# Editing a minibinder against a DUF1934 domain

The starting design was a helical minibinder of 86 residues, set against a DUF1934 domain-containing protein from Oscillospiraceae. All structures and binding outcomes here were computed, and none came from an assay.

Target sequence: MKTEQENCTVAVRGIQRVEGDEDVVELVTGGRFTVHSGRWLIRYEESDDTGYGGCHTSLRFDPEKGQVILLRTGAVHSQLIVEEGKRHQCTYDTGCGTIILGVNGSRIAADLDEQGGTLEFHYSLDVNTALVSENDVYITVIPR

Starting binder sequence: MSKKNENVKAKASDSYIFNQLFRLKLKYLALQQKIKNGELSDEEVKEKLEEILEELYELEEIAKKNKSRYYKKIKALVKKVEQQLQ

In silico complex, binder last:
Amino acid sequence: MKTEQENCTVAVRGIQRVEGDEDVVELVTGGRFTVHSGRWLIRYEESDDTGYGGCHTSLRFDPEKGQVILLRTGAVHSQLIVEEGKRHQCTYDTGCGTIILGVNGSRIAADLDEQGGTLEFHYSLDVNTALVSENDVYITVIPR
Amino acid sequence: MSKKNENVKAKASDSYIFNQLFRLKLKYLALQQKIKNGELSDEEVKEKLEEILEELYELEEIAKKNKSRYYKKIKALVKKVEQQLQ
Repeated sequence: MKTEQENCTVAVRGIQRVEGDEDVVELVTGGRFTVHSGRWLIRYEESDDTGYGGCHTSLRFDPEKGQVILLRTGAVHSQLIVEEGKRHQCTYDTGCGTIILGVNGSRIAADLDEQGGTLEFHYSLDVNTALVSENDVYITVIPR
Repeated sequence: MSKKNENVKAKASDSYIFNQLFRLKLKYLALQQKIKNGELSDEEVKEKLEEILEELYELEEIAKKNKSRYYKKIKALVKKVEQQLQ
């Protein structure tokens, strides 16, 4: 049988700051946690409360690069490359047009093995180097 | 959470409103960049601004009904887009 099943519980705490306002989102949900060739995948479904209802979020963590690729698919499509100490230009489809976002990775820290653990990553977003948001993400993975 | 629960979920949370406002700010910034680069005609600019404004009016109404702490920020963006359409 070839079925992609949930194999973990994913606890997510996201903090987003925009123009002096701060929003905190917490989500505990079923998800999928795998590793392949030293690179980790964490996948979960977003909730309606986050504003990303109808989306799946995939996090691909590469500890050698110090890089997390944050992919959202479904109702919203975006791919952000968060790399410690580097700025990546990423396209973001707003549904009415595309914007190029600067994704400035700062700290990425992880304590992961095949029994789960933690991943945290921090980044800011800019448009033409003008700051539009700051983000802190904390992930805990508990296998089932 | 099922698809139906996404559509009939409780009244909009502040986090939902926050994220929708951020999305609309990005749409607005994307449009301003295209205008600056000369990629759009005057009619296209007007059409895109009206589209953003329509979405903003919808969000403003949701924010008002839910007494969102972001209501004031939404109204500020509405005003900015309206002034550009003048």

The binder's second helix lay across the target's strands and loops. Its Phe18 rested against target Gln16, Val18, Asp21 and Asp23, its Phe22 against target Val18, Leu125, Val132 and Ser133, and its Leu26 against target Tyr92 and Ile99. Nearby, binder Lys25, Arg69 and Lys73 formed salt bridges with target Glu19, Asp23 and Asp21, respectively.

Each variant was built from the current lead, initially this design, and compared with it. Residues below belong to the binder unless identified as the target's.

## Variant 1

Tyr16 to Phe, Leu29 to Met and Ala30 to Asn came out far behind in the prediction. The complex could not be modelled reliably, leaving the cause open. Ala30 had sat against target Ile99, a greasy neighbour that may suit a polar amide poorly.

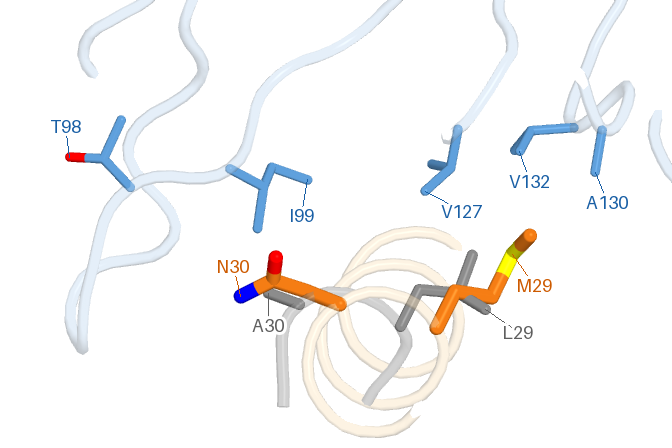
Ala30 to Asn and Leu29 to Met near target Ile99, Val127 and Val132, with old side chains gray, new ones orange and target residues blue. Throughout, dashed lines are the polar contacts of just the one model drawn; the text follows the consensus of the predictions, so the two can differ.

## Variant 2

Glu6 to Thr and Phe22 to Ile were predicted to impair binding. Position 6 stayed clear of the target. Ile22 only grazed target Val18 and Val132 and no longer reached Leu125 or Ser133, suggesting that hydrophobicity without the ring's size and shape was insufficient.

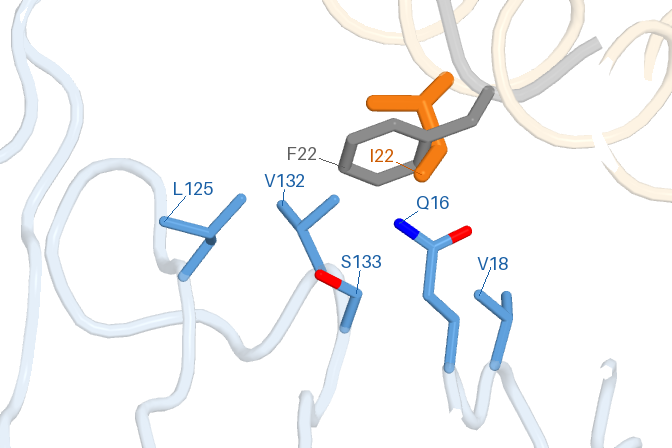
Phe22 to Ile beside target Val18, Leu125, Val132 and Ser133.

## Variant 3

Tyr16 to Asp, Phe22 to Arg and Arg23 to Val fell far behind in the prediction. No dependable binding arrangement emerged. Arg22 would bring charge into a largely hydrophobic patch, and Asp16 would approach target Asp48 and Asp49; either could be costly.

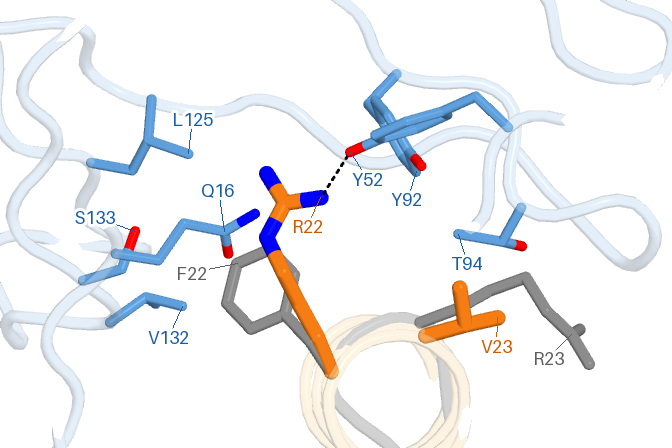
Phe22 to Arg and Arg23 to Val, with target Tyr52, Tyr92, Leu125 and Val132.

## Variant 4

Glu6 to Arg, Leu26 to Tyr and Tyr70 to His were predicted to impair binding severely. The binder's placement became uncertain. A tyrosine may have crowded the space Leu26 filled against target Tyr92 and Ile99, although this edit was not tested alone.

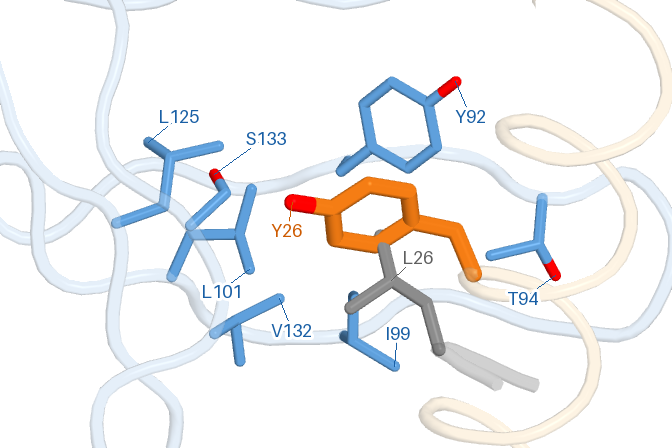
Leu26 to Tyr near target Tyr92, Ile99 and Leu125.

## Variant 5

With Lys9 to His and Gln33 to Tyr, the design came out behind in the prediction. Position 9 remained off the interface. Tyr33 pressed more closely against target Asn128 than glutamine had, but Lys73 lost its hydrogen bond to the backbone of target Glu19. A local gain may thus have carried a cost elsewhere.

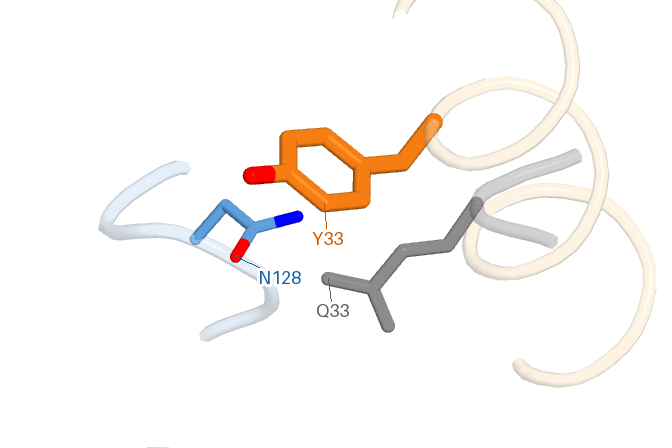
Gln33 to Tyr beside target Asn128.

## Variant 6

Phe22 to Trp, Leu29 to Glu and Gln33 to Met put the design far behind in the prediction. The model gave no trustworthy complex. Tryptophan may have been too bulky for the phenylalanine's site, while Glu29 would place a charge near target Ile99, Val127 and Val132.

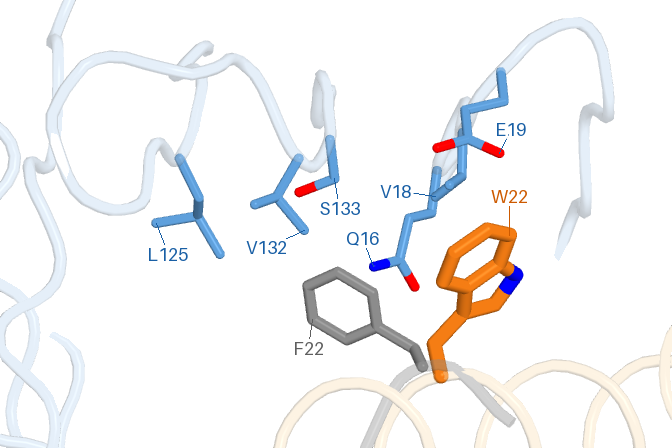
Phe22 to Trp among target Val18, Leu125, Val132 and Ser133.

## Variant 7

Lys34 to Arg and Lys73 to Arg were predicted to improve binding. Where Lys34 had made no lasting contact, Arg34 hydrogen-bonded to the backbone of target Cys96. Arg73 kept the lysine's backbone bond to target Glu19 and salt bridge to Asp21, and also lay against that aspartate.

Arginine's reach and broad guanidinium group plausibly suited both sites, though their contributions could not be separated. Ala30 also shifted from target Ile99 to Gly97, and Tyr70 gained a backbone bond to target Glu22. This variant became the current lead.

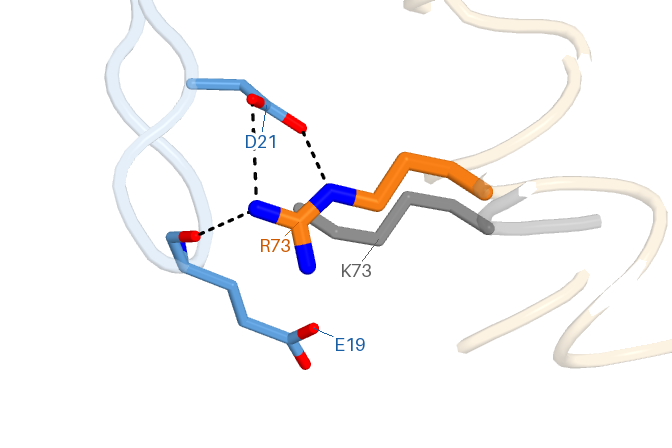
Lys73 to Arg beside target Glu19 and Asp21.

## Variant 8

Tyr16 to Ala, Gln20 to Asn and Tyr70 to Phe came out ahead in the prediction. Ala16 only brushed target Asp48 through Gly51, giving up a backbone bond to Asp49, and Asn20 lost a faint contact with target Gly51. Phe70 stayed against target Asp21 but shed the tyrosine's hydrogen bonds to Glu22 and Asp23.

The gains appeared elsewhere: Asn19 and Arg23 settled against target Tyr52, and Arg23 bonded to the backbone of target Gly51. Smaller side chains may have let the helix seat better. All three edits passed into the current lead.

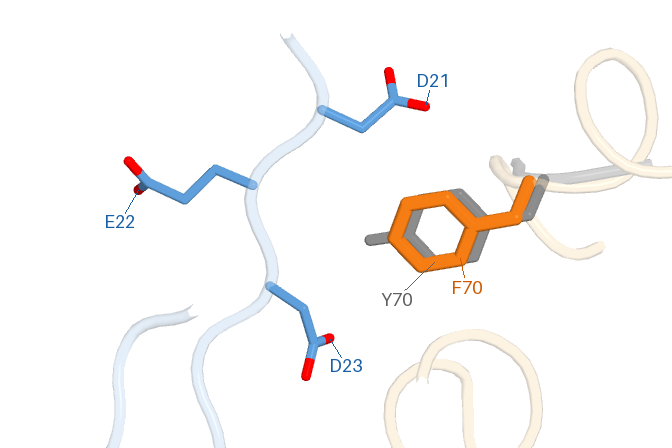
Tyr70 to Phe near target Asp21, Glu22 and Asp23.

## Variant 9

A large drop in predicted binding followed Arg23 to Ile and Arg69 to Lys. Ile23 lost the arginine's contacts with target Gly51, Tyr52 and Val76, merely skimming Tyr92. Lys69 retained its charge but lost the salt bridge to target Asp23 and the backbone bond to Glu22. Both sites probably benefited from arginine's length and hydrogen-bond donors.

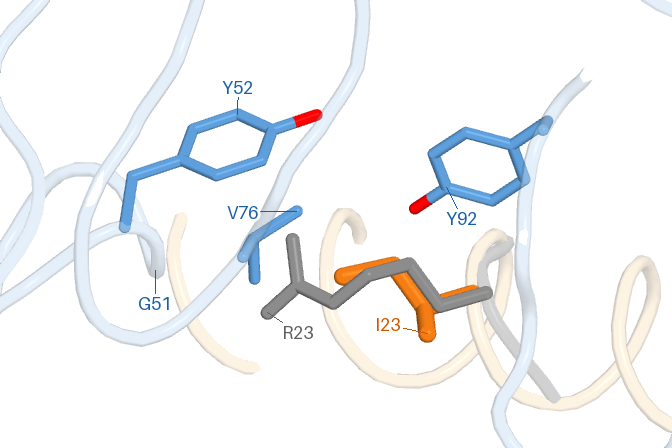
Arg23 to Ile near target Gly51, Tyr52, Val76 and Tyr92.

## Variant 10

Leu29 to Ile, Glu55 to Leu and Leu77 to Gln moved the design ahead in the prediction. Ile29 sat firmly against target Val127, which leucine had only grazed, and Lys27 gained a backbone bond to target Thr94. The branched side chain may have fitted this hydrophobic edge better. Positions 55 and 77 stayed off the interface, so contacts did not reveal their role. All three edits were carried forward.

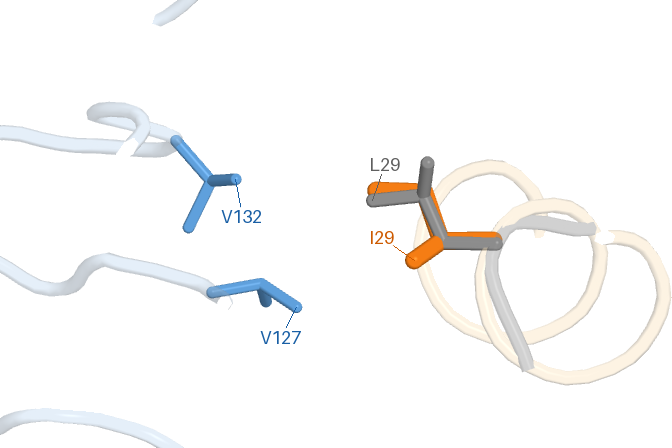
Leu29 to Ile beside target Val127 and Val132.

## Variant 11

Lys11 to Met, Ser13 to Thr and Lys25 to Arg left predicted binding essentially unchanged. Position 11 remained out of contact, Thr13 preserved the backbone bond to target Asp49, and Arg25 kept the salt bridge to target Glu19 while lying closer against it. Ser15 lost contact with target Val25. The main polar interactions survived, and the current lead stayed in place.

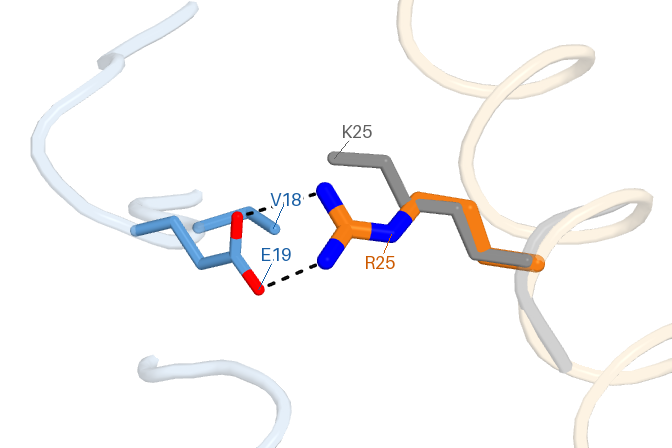
Lys25 to Arg near target Val18 and Glu19.

## Variant 12

Lys9 to Val, Ala16 to Arg and Phe18 to His were predicted to impair binding. Val9 did not engage the target, and Arg16 formed no salt bridge with target Asp48 or Asp49. His18 gained a hydrogen bond to target Gln16 but lost contact with Asp21. Ser13 also lost its backbone bond to target Asp49, suggesting a disturbed fit at this end of the helix.

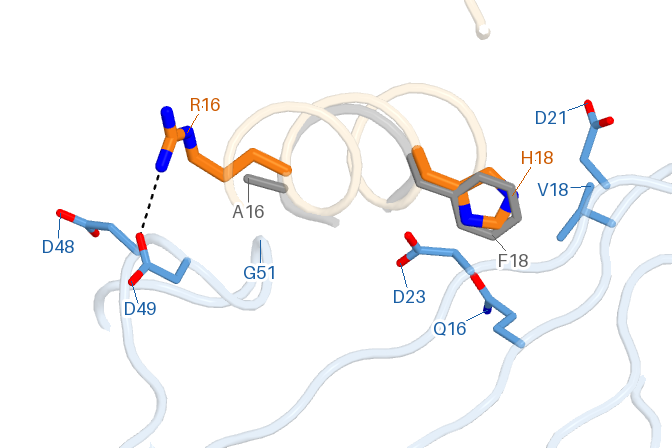
Phe18 to His and Ala16 to Arg, with target Gln16, Val18, Asp21, Asp23 and Asp49.

## Variant 13

Ala10 to Lys, Ala16 to His and Arg73 to Tyr came out far behind in the prediction. The binder shifted, and none of the new side chains held a contact. Arg73's interactions with target Glu19 and Asp21 vanished, as did Ser13's bond to target Asp49. Removing a positive charge from the acidic patch was one plausible cause.

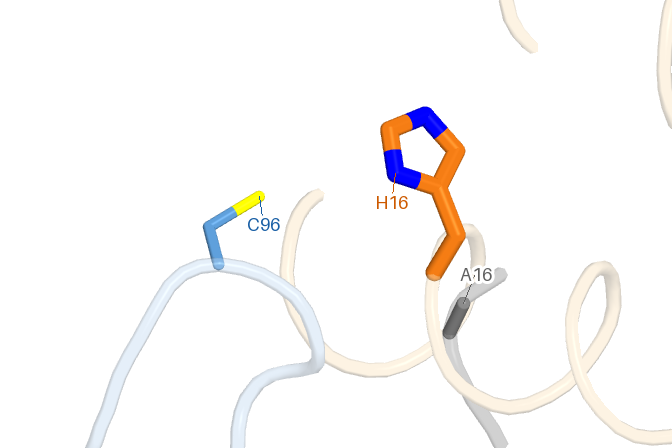
Ala16 to His, with the old binder laid onto the new pose and target Cys96 drawn.

## Variant 14

Arg23 to Gln, Ala30 to Leu and Leu31 to Val were predicted to impair binding. Gln23 lost the bond to target Gly51 and only skimmed Tyr52 and Tyr92. Leu30 traded target Thr94 for Cys96, while the shorter Val31 no longer reached that cysteine. Arg34's bond to target Cys96 also disappeared, perhaps because extra bulk at position 30 altered the fit against this loop.

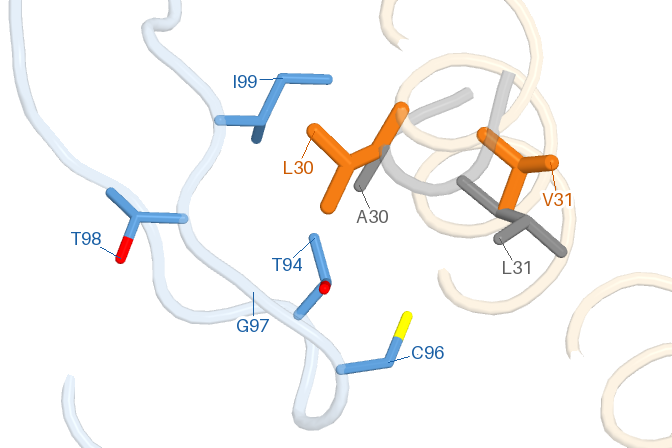
Ala30 to Leu and Leu31 to Val beside target Thr94, Cys96 and Gly97.

## Variant 15

Lys9 to Arg, Ala16 to Arg and Gln33 to Asn came out behind in the prediction. Position 9 again made no contact, and Asn33 kept only a light touch on target Ile99. Arg16 leaned on target Gly51 without pairing with the nearby aspartates. As in variant 12, Ser13 lost its bond to target Asp49 and Ser15 its contact with target Val25, pointing to the shared Arg16 as a possible cause.

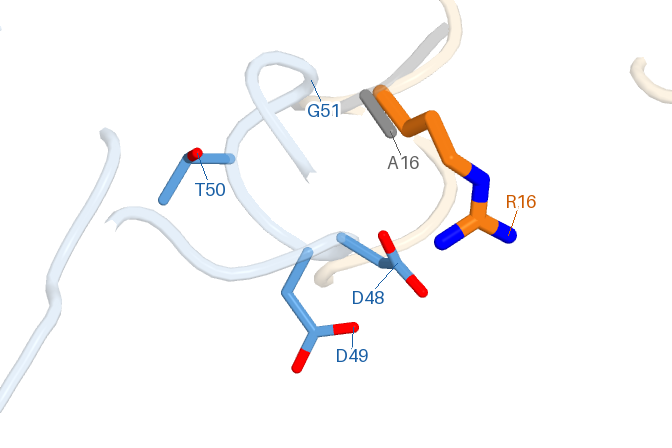
Ala16 to Arg near target Asp48, Asp49, Thr50 and Gly51.

## Variant 16

Phe18 to Val, Phe22 to Tyr and Arg34 to Ile were predicted to impair binding greatly. Val18 retained only target Asp23 as a partner. Tyr22 left target Leu125, Val132 and Ser133 and hydrogen-bonded to Asp23, perhaps drawn by its hydroxyl. Ile34 met target Gly97 but could not replace the arginine's bond to Cys96.

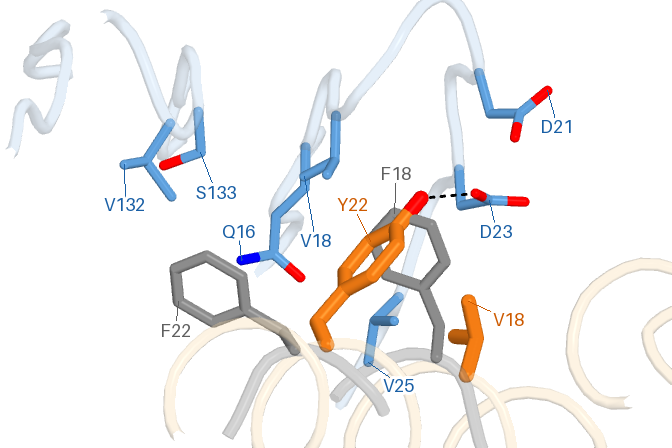
Phe22 to Tyr and Phe18 to Val among target Gln16, Val18, Asp23 and Val132.

## The final design and what the target wants

Variant 10 was the best overall, far ahead of the start in the prediction and with a confidently modelled interface. It carried Ala16, Asn20, Ile29, Arg34, Leu55, Phe70, Arg73 and Gln77.

Final binder sequence: MSKKNENVKAKASDSAIFNNLFRLKLKYIALQQRIKNGELSDEEVKEKLEEILELLYELEEIAKKNKSRFYKRIKAQVKKVEQQLQ

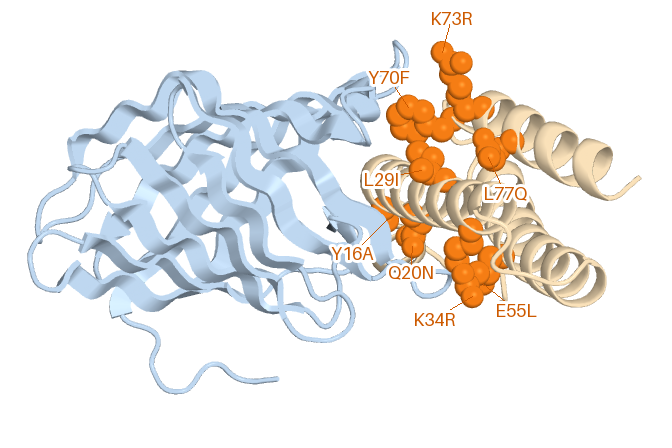
The final complex, with the target pale blue, the binder pale orange and side chains that differ from the start as orange spheres.

Because edits came in groups, preferences at single positions remained inferences. The predictions favored a hydrophobic centre: Phe18 over target Gln16 and Val18, Phe22 against target Leu125 and Val132, Leu26 against target Tyr92 and Ile99, and Ile29 against target Val127. Every variant that replaced Phe22 fell behind.

Around that centre, they favored arginines at 69 and 73 for target Asp23 and Asp21, and at 23 and 34 for the backbone of target Gly51 and Cys96. Either lysine or arginine at 25 served target Glu19. Ser13, Ser15 and Asn19 supplied further hydrogen bonds, Leu31 covered target Cys96, and alanine suited positions 16 and 30.

The predictions argued against charge in the hydrophobic centre, extra bulk at 16, 26 or 30, and replacing the interface arginines with shorter or uncharged side chains.